# Fitting a nanobody to an NTF2 family protein, substitution by substitution

The residue to look at first is a phenylalanine on one of the target's strands, which the starting nanobody surrounds with side chains from CDR1, CDR2 and its framework. The target is a nuclear transport factor 2 (NTF2) family protein from Actinomycetes, possibly a single domain of it.

Target sequence: MTSQITDRMTTLIDESDIIRLLTRYAWCVDDKRWDDWAACFTDDTVITMPFASRSGREGLADWGRTALEPFDSTHHMSTNFEIVIDGDQAAARSKFQAVHVHVAARTDQHFIESGTYRWEFARTPDGTWLISSCTISVSWTAGKDETGLAGG

Starting nanobody (VHH): QVQLAESGGGLVQAGGSLRLSCAASGRTDDITSMGWFRQAPGKERDFVAGIIIRSGNIYYADSVKGRFTITRDNYKNTLYLQMDSLKPEDTAVYYCKGMNEEPNSYHIEEVWGQGTLVTVSS

Predicted starting complex, target first:
């Protein structure tokens, strides 16, 4: 009984830490904190989108800034987390909706993406979880993407 | 398991037209996006045109806008690239790509075709 309780507590802690990591990812993007956003990832991370992909953390902050700086603001929402932990590795999937505001006063001009994130994670030697893979699948969009962001 | 097969490449004079086809076979119900990429000799593979399957959103690289048109035949699971007003700079191997998202999978599979050569002569 004590061993089973400890195992469940360890799993709960890991799941909570992973959800907090993904929450930080979203806040960093929406706050435009690109160095903090890049710090959510491993050195050899891979980000995959429908029409583009990127390897490595080097330059990632500038890449994110360039992709989203044209928008006045963004609102990234992730839900429905399913997490599988296997030692020092983990995987997850989540639903997302991301609202991109071109002009704040023009609510009929927002660009919205909806889809699924698929994530992989690695535990660092310090015990911290980081994102080792982020795959973005877009199921539908609404509004106009005036910047060409959708798909990469 | 999904497989992509391109066809329609060939030699064409500048100003001419070609139509490329990408036939998807196997378990195609989980393909979420498809696109065309090209690789000229000594260069990296570049995006040409793509479509988000469910919503129908279509995207073009700036270099081909107005000259290339992507269409899809839902019944045959085939993606087409109509290439008009071809230039020598369009010479490349053209590849079809699909993103396959199987249910209950934490991994998305990128599927590539074998490529089809397009040569545009002056």

All structures and binding outcomes here are computed, with nothing measured at the bench. Numbering is sequential along each chain and follows no antibody scheme.

That phenylalanine is target Phe51, contacted by binder Ser33, Phe37, Phe47, Ile52 and Tyr59. CDR2 also reaches target Trp140 and Thr141. In CDR3, Glu101 forms a salt bridge with target Arg118, while Tyr106 lies on target Glu82, Val84, Ala91, Ala92 and Arg93, which I'll call the Val84 patch.

Every substitution is in the binder, and each step starts from the incumbent, the best design so far.

## Step 1: p.Ser33Arg, p.Tyr59Asp, p.Tyr106Lys, p.Glu110Asp

The predicted consequence of these substitutions is greatly weakened binding. No reliable complex emerges, so only the old contacts can guide us.

Ser33 in CDR1 and Tyr59 in CDR2 both touch target Phe51, while in CDR3 Tyr106 covers the Val84 patch and Glu110 meets target Thr48. Charged groups are costly to strip of water, which may make them poor replacements at the first three positions. The starting design remains the incumbent.

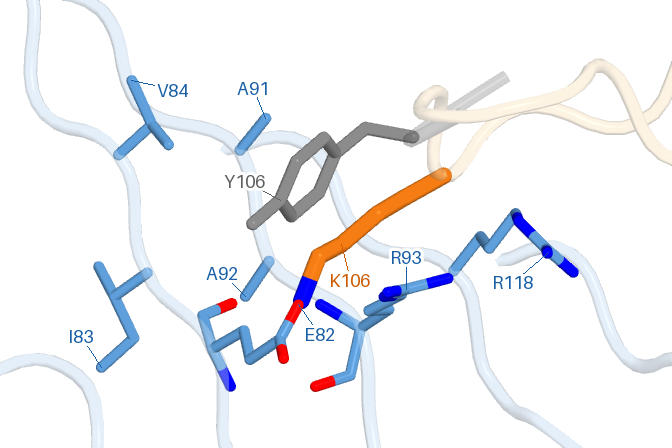
p.Tyr106Lys laid onto the earlier pose, with the old side chain gray, the new one orange, and target residues including Glu82, Val84 and Arg93 blue. Throughout, dashed lines are the polar contacts of just the one model drawn; the text follows the consensus of the predictions, so the two can differ.

## Step 2: p.Arg54Trp, p.Tyr59Arg, p.Glu101Arg, p.Pro103Gly

On a quick pass, this set seems to hurt predicted binding badly. The variant cannot be placed with confidence, and it is dropped.

In the incumbent, Arg54 only grazes target Ser139 and Pro103 has no steady partner, so the other substitutions are likelier suspects. Arginine at 101 would put a positive charge where an acid pairs with target Arg118, and arginine at 59 removes a ring from beside target Phe51.

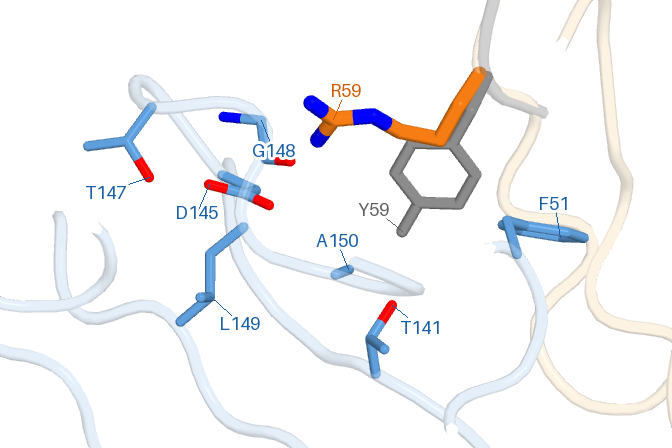
p.Tyr59Arg laid onto the earlier pose, near target Phe51, Asp145 and Ala150.

## Step 3: p.Tyr106Phe

Carrying p.Tyr106Phe, the binder is predicted to hold the target more strongly than the incumbent does. This CDR3 ring covers the same Val84 patch with or without its hydroxyl, and binder Glu101 gains packing and a hydrogen bond with target Thr116.

Valine, alanines and the aliphatic stems of charged side chains offer a largely nonpolar surface, where a hydroxyl plausibly earns too little to pay for its desolvation. Phe106 is carried forward.

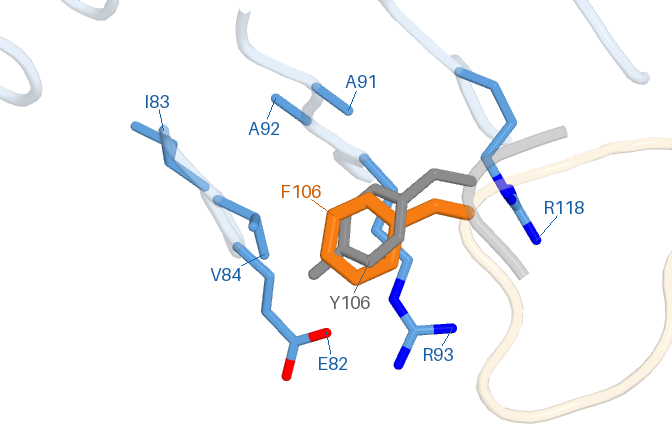
p.Tyr106Phe against target Glu82, Val84, Ala91, Ala92 and Arg93.

## Step 4: p.Ile52Thr, p.Tyr59Gly, p.Ser105Pro, p.Phe106Tyr

The modelled consequence is much weaker binding, so the incumbent stays. Thr52 keeps target Phe51 but trades target Val138 for Pro50, and Gly59 hardly reaches the target. The pose shifts: binder Ser33 and Phe37 leave target Phe51, and binder Thr32 loses its hydrogen bond to target Ser137.

In CDR3, Pro105 retains the backbone hydrogen bond to target Arg118, and Tyr106 stays on its patch. Restoring the hydroxyl undoes step 3, but the thinner packing around target Phe51 probably matters more.

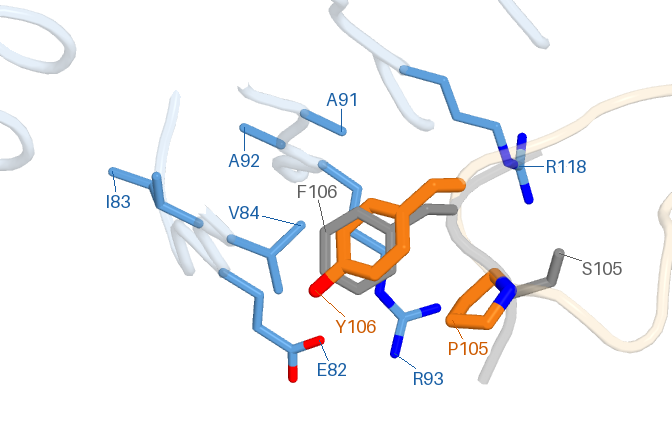
p.Phe106Tyr and p.Ser105Pro beside target Val84, Arg93 and Arg118.

## Step 5: p.Ser33Asn, p.Gly50Ala, p.Ile52Leu, p.Glu101Met

A first look at the prediction says this combination hurts binding severely. It yields no trustworthy pose and is set aside.

Binder Ser33 and Ile52 sit against target Phe51, with Gly50 just within reach, so extra bulk or different branching could crowd that ring. Methionine also cannot reproduce Glu101's salt bridge to target Arg118 and is a poor partner for the hydroxyls of target Thr116 and Ser137.

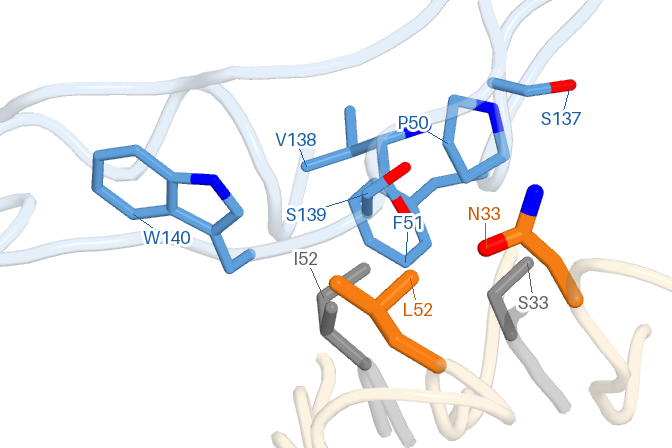
p.Ile52Leu and p.Ser33Asn near target Pro50, Phe51 and Val138.

## Step 6: p.Gly50Leu, p.Asn57Tyr, p.Met99Leu, p.Ser105Asn

With these substitutions, the computed interaction is far weaker than the incumbent's, and none is kept. Binder Leu50 meets target Pro50, while binder Ser33 and Ile52 come off target Phe51. Leu99 loses the methionine's hold on target Met49 and Pro50, and binder Lys97 loses its hydrogen bond to the target's Met49 backbone.

There are gains too: Tyr57 lies against target Phe111, Thr141 and Lys144, and Asn105 adds a backbone hydrogen bond to target Arg93. Apparently these cannot repay the disruption at the centre.

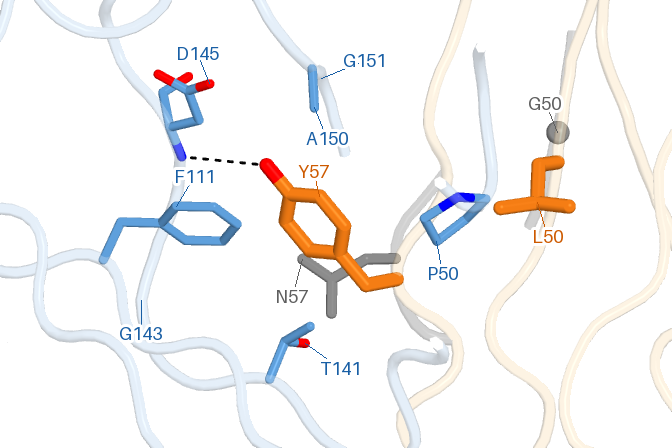
p.Asn57Tyr and p.Gly50Leu with target Pro50, Phe111, Thr141 and Asp145.

## Step 7: p.Ile52Phe, p.Asn57Thr, p.Glu101Asp, p.His107Phe

The consequence here is roughly preserved binding in the model. Phe52 adds contact with target Pro50 and Thr141, Thr57 keeps the hydrogen bond to that threonine, and Asp101 maintains the glutamate's polar partners. In CDR3, Phe107 settles on target Glu120, which histidine only brushes.

Against that, binder Ser55 leaves target Trp140 and binder Met99 leaves target Met49. Gains and losses may simply cancel, and the incumbent is unchanged.

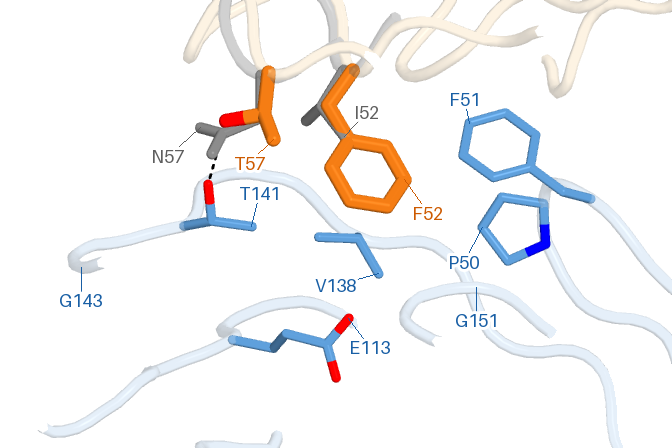
p.Ile52Phe and p.Asn57Thr near target Pro50, Phe51, Val138 and Thr141.

## Step 8: p.Arg54Ile, p.Lys97Val, p.Ser105Trp, p.Phe106Arg

At a glance, these seem very damaging to predicted binding. No dependable complex is found, and the variant goes no further.

Binder Lys97 donates hydrogen bonds to the backbone of target Met49 and Pro50, which a valine side chain cannot do. Arg106 would bring positive charge onto the Val84 patch beside target Arg93. Either could be responsible, as could the bulk of Trp105.

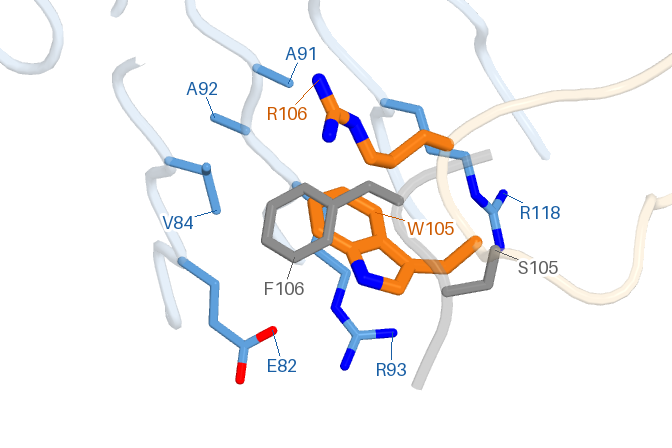
p.Phe106Arg and p.Ser105Trp with target Glu82, Val84, Arg93 and Arg118.

## Step 9: p.Arg54Tyr, p.Ser55Gln, p.Tyr59Met, p.Phe106Asn

The expected consequence is a large loss of binding strength, leaving the incumbent in place. CDR2 changes little: Tyr54 remains marginal, Gln55 still meets target Trp140, and Met59 still meets target Phe51.

Asn106, however, abandons the Val84 patch, and nearby binder Asn104 loses a hydrogen bond to target Arg93. A short polar amide looks like a poor stand-in for a broad nonpolar ring.

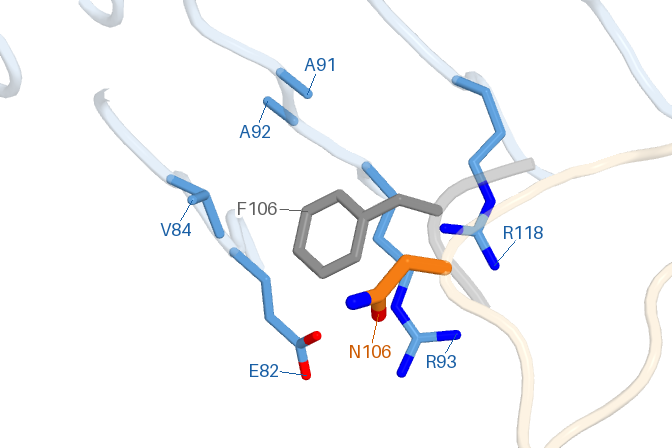
p.Phe106Asn beside target Val84, Ala91, Arg93 and Arg118.

## Step 10: p.Ser55Asp, p.Glu101Asp

On a quick reading, this pair seems to help predicted binding. Asp55 keeps the serine's contact with target Trp140 and adds hydrogen bonds to the backbone and side chain of target Thr141. Asp101 retains target Thr116, Arg118 and Ser137 as partners, and the backbone of binder Glu102 now bonds to that arginine too, although binder Met99 loses target Met49.

The shorter acid may seat CDR3 more snugly, since the same backbone bond appears in step 7. Neither substitution is tested alone, so they share the credit, and both are carried forward.

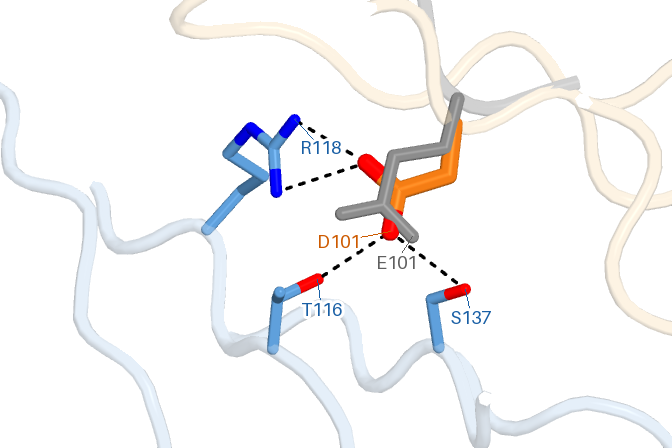
p.Glu101Asp with target Thr116, Arg118 and Ser137.

## Step 11: p.Ile52Phe, p.Asp55Ser, p.Glu102Asp, p.His107Phe

Carrying this set, the binder forms a far weaker modelled interaction than the incumbent, which stays. Ser55 gives up the hydrogen bonds to target Thr141, and Asp102 loses the backbone bond to target Arg118, though binder Phe106 gains one. Phe107 reaches target Ala91 and Glu120.

Phe52 spreads over more of the target, but binder Tyr59 loses target Phe51, perhaps through crowding. Since step 7 tolerates both phenylalanines, the trouble likely lies in the combination or the lost hydrogen bonds.

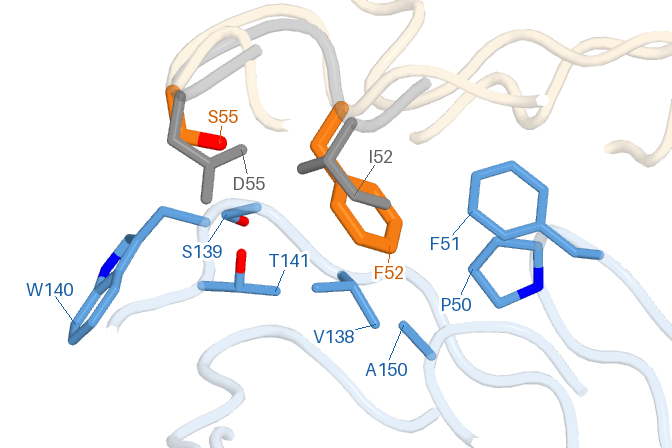
p.Ile52Phe and p.Asp55Ser near target Phe51, Trp140 and Thr141.

## Step 12: p.Ser33Asp, p.Asp101Ser, p.Glu102Val, p.Phe106Trp

The computed consequence is sharply weakened binding, and the set is discarded. Ser101 and Val102 scarcely touch target Arg118, so the salt bridge and the hydrogen bonds from these positions disappear. Asp33 contacts target Pro50 in place of Phe51.

Trp106 still covers the Val84 patch and adds target Ile83. I suspect the dismantled polar network more than the larger ring, though this step cannot separate them.

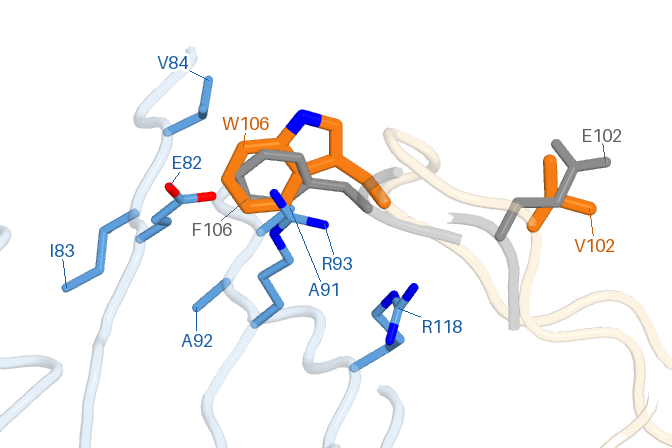
p.Phe106Trp and p.Glu102Val with target Ile83, Val84, Arg93 and Arg118.

## Step 13: p.Thr32Leu, p.Ser33His, p.Gly50Ser, p.Ser105Tyr

A quick pass suggests heavy damage to predicted binding. The binder's placement is too uncertain to read, and the incumbent holds.

Leucine lacks the hydroxyl that Thr32 can offer target Ser137, while His33 and Ser50 add bulk near target Phe51. As in step 5, that neighbourhood may need small residues, although a large Tyr105 near target Arg118 could also contribute.

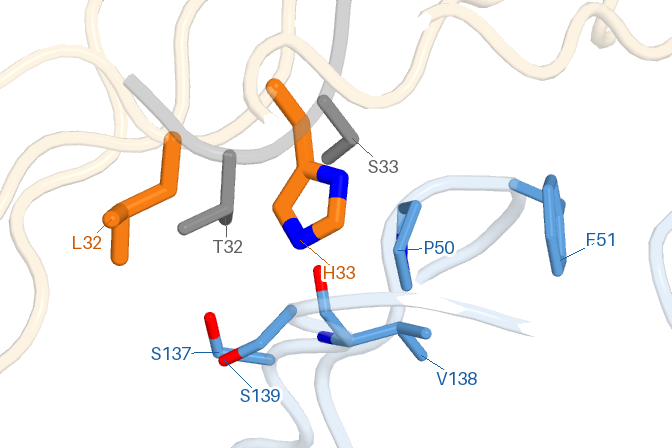
p.Ser33His and p.Thr32Leu near target Pro50, Phe51 and Ser137.

## Step 14: p.Arg54Leu, p.Asp55Ser, p.Asn57Thr, p.His107Phe

With these substitutions, the binder's predicted interaction is stronger than the incumbent's. Leu54 rests on target Trp140, which arginine only skims, and a nonpolar side chain is a natural partner for an indole. Ser55 loses the bond to the side chain of target Thr141 but keeps the backbone one, and Thr57 adds packing to its hydrogen bond there. Phe107 again meets target Glu120.

All four are carried forward. Leu54 is a tempting explanation because the others appear earlier without a net gain, but its effect is not isolated.

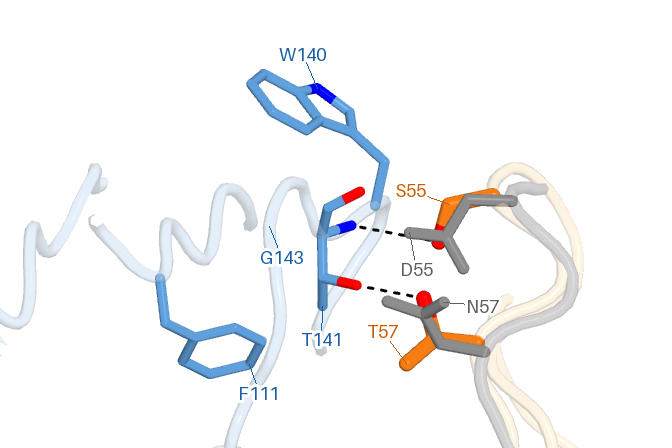
p.Asp55Ser and p.Asn57Thr beside target Phe111, Trp140 and Thr141.

## Step 15: p.Phe106Glu

The predicted consequence of p.Phe106Glu is weakened binding. Glutamate leaves the Val84 patch and only grazes target Arg118. Binder Asn104 loses its hydrogen bond to target Arg93, although the backbone of binder Pro103 picks one up.

This single substitution is direct support for the ring. A carboxylate probably prefers water to this surface and may be repelled by target Glu82. Phe106 stays.

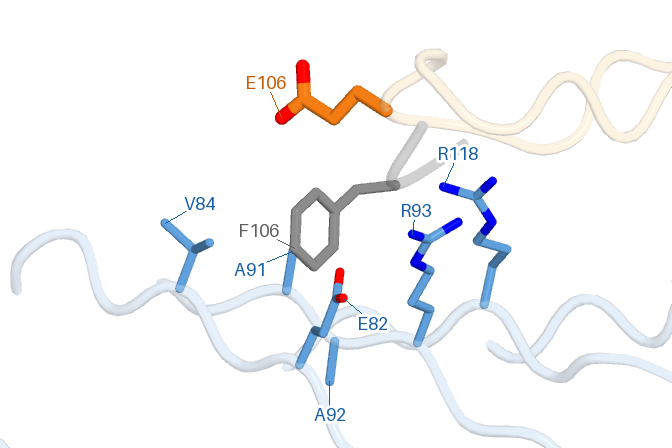
p.Phe106Glu with target Glu82, Val84, Arg93 and Arg118.

## Step 16: p.Met99Tyr, p.Asp101Glu, p.Phe106His, p.Ile108Asn

On first inspection, this CDR3 set seems to hurt modelled binding greatly, and it is not kept. Flexible Met99 lies along target Thr48, Met49, Pro50, Ile136 and Ser137, whereas Tyr99 reaches only target Thr135 and Ser137. His106 loses target Arg93 and Asn108 loses target Ser137, while binder Phe107 comes off target Glu120.

Glu101 keeps the salt bridge and hydrogen bonds, so eroded nonpolar packing is the likelier cause.

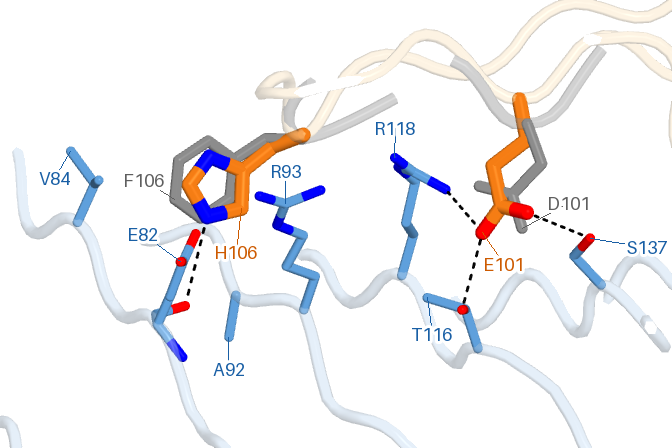
p.Phe106His and p.Asp101Glu with target Val84, Arg93, Thr116, Arg118 and Ser137.

## The resulting design

The best design overall is that of step 14, which differs from the start by p.Arg54Leu, p.Asn57Thr, p.Glu101Asp, p.Tyr106Phe and p.His107Phe. Its interface is modelled with confidence, and its predicted binding is far better than the starting nanobody's.

Final sequence: QVQLAESGGGLVQAGGSLRLSCAASGRTDDITSMGWFRQAPGKERDFVAGIIILSGTIYYADSVKGRFTITRDNYKNTLYLQMDSLKPEDTAVYYCKGMNDEPNSFFIEEVWGQGTLVTVSS

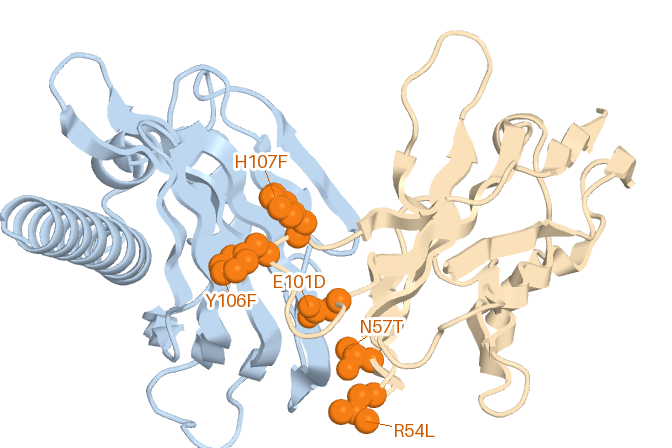
The whole final complex, with the target pale blue, the binder pale orange and the side chains that differ from the start as orange spheres.

## What this target wants from a binder

The predictions favor a close-fitting, uncharged cradle for target Phe51, built from binder Ser33, Phe37, Phe47, Ile52 and Tyr59, with Gly50 left small. Beside it, they favor Lys97 as a donor to the target backbone and a flexible, nonpolar Met99.

Further along CDR3, they favor an acid at 101, aspartate in the best design, to engage target Thr116, Arg118 and Ser137. Position 106 wants an aromatic ring on the Val84 patch, where phenylalanine beats both tyrosine and glutamate in single substitutions. Support for Leu54 on target Trp140, small hydrogen-bonding residues at 55 and 57 by target Thr141, and nonpolar Phe107 and Ile108 is less direct, coming from combined changes.

The predictions argue against crowding or stripping the cradle, removing the acid at 101, and putting charged or small polar residues at 106. Extra contacts at the rim do not appear to make up for those losses.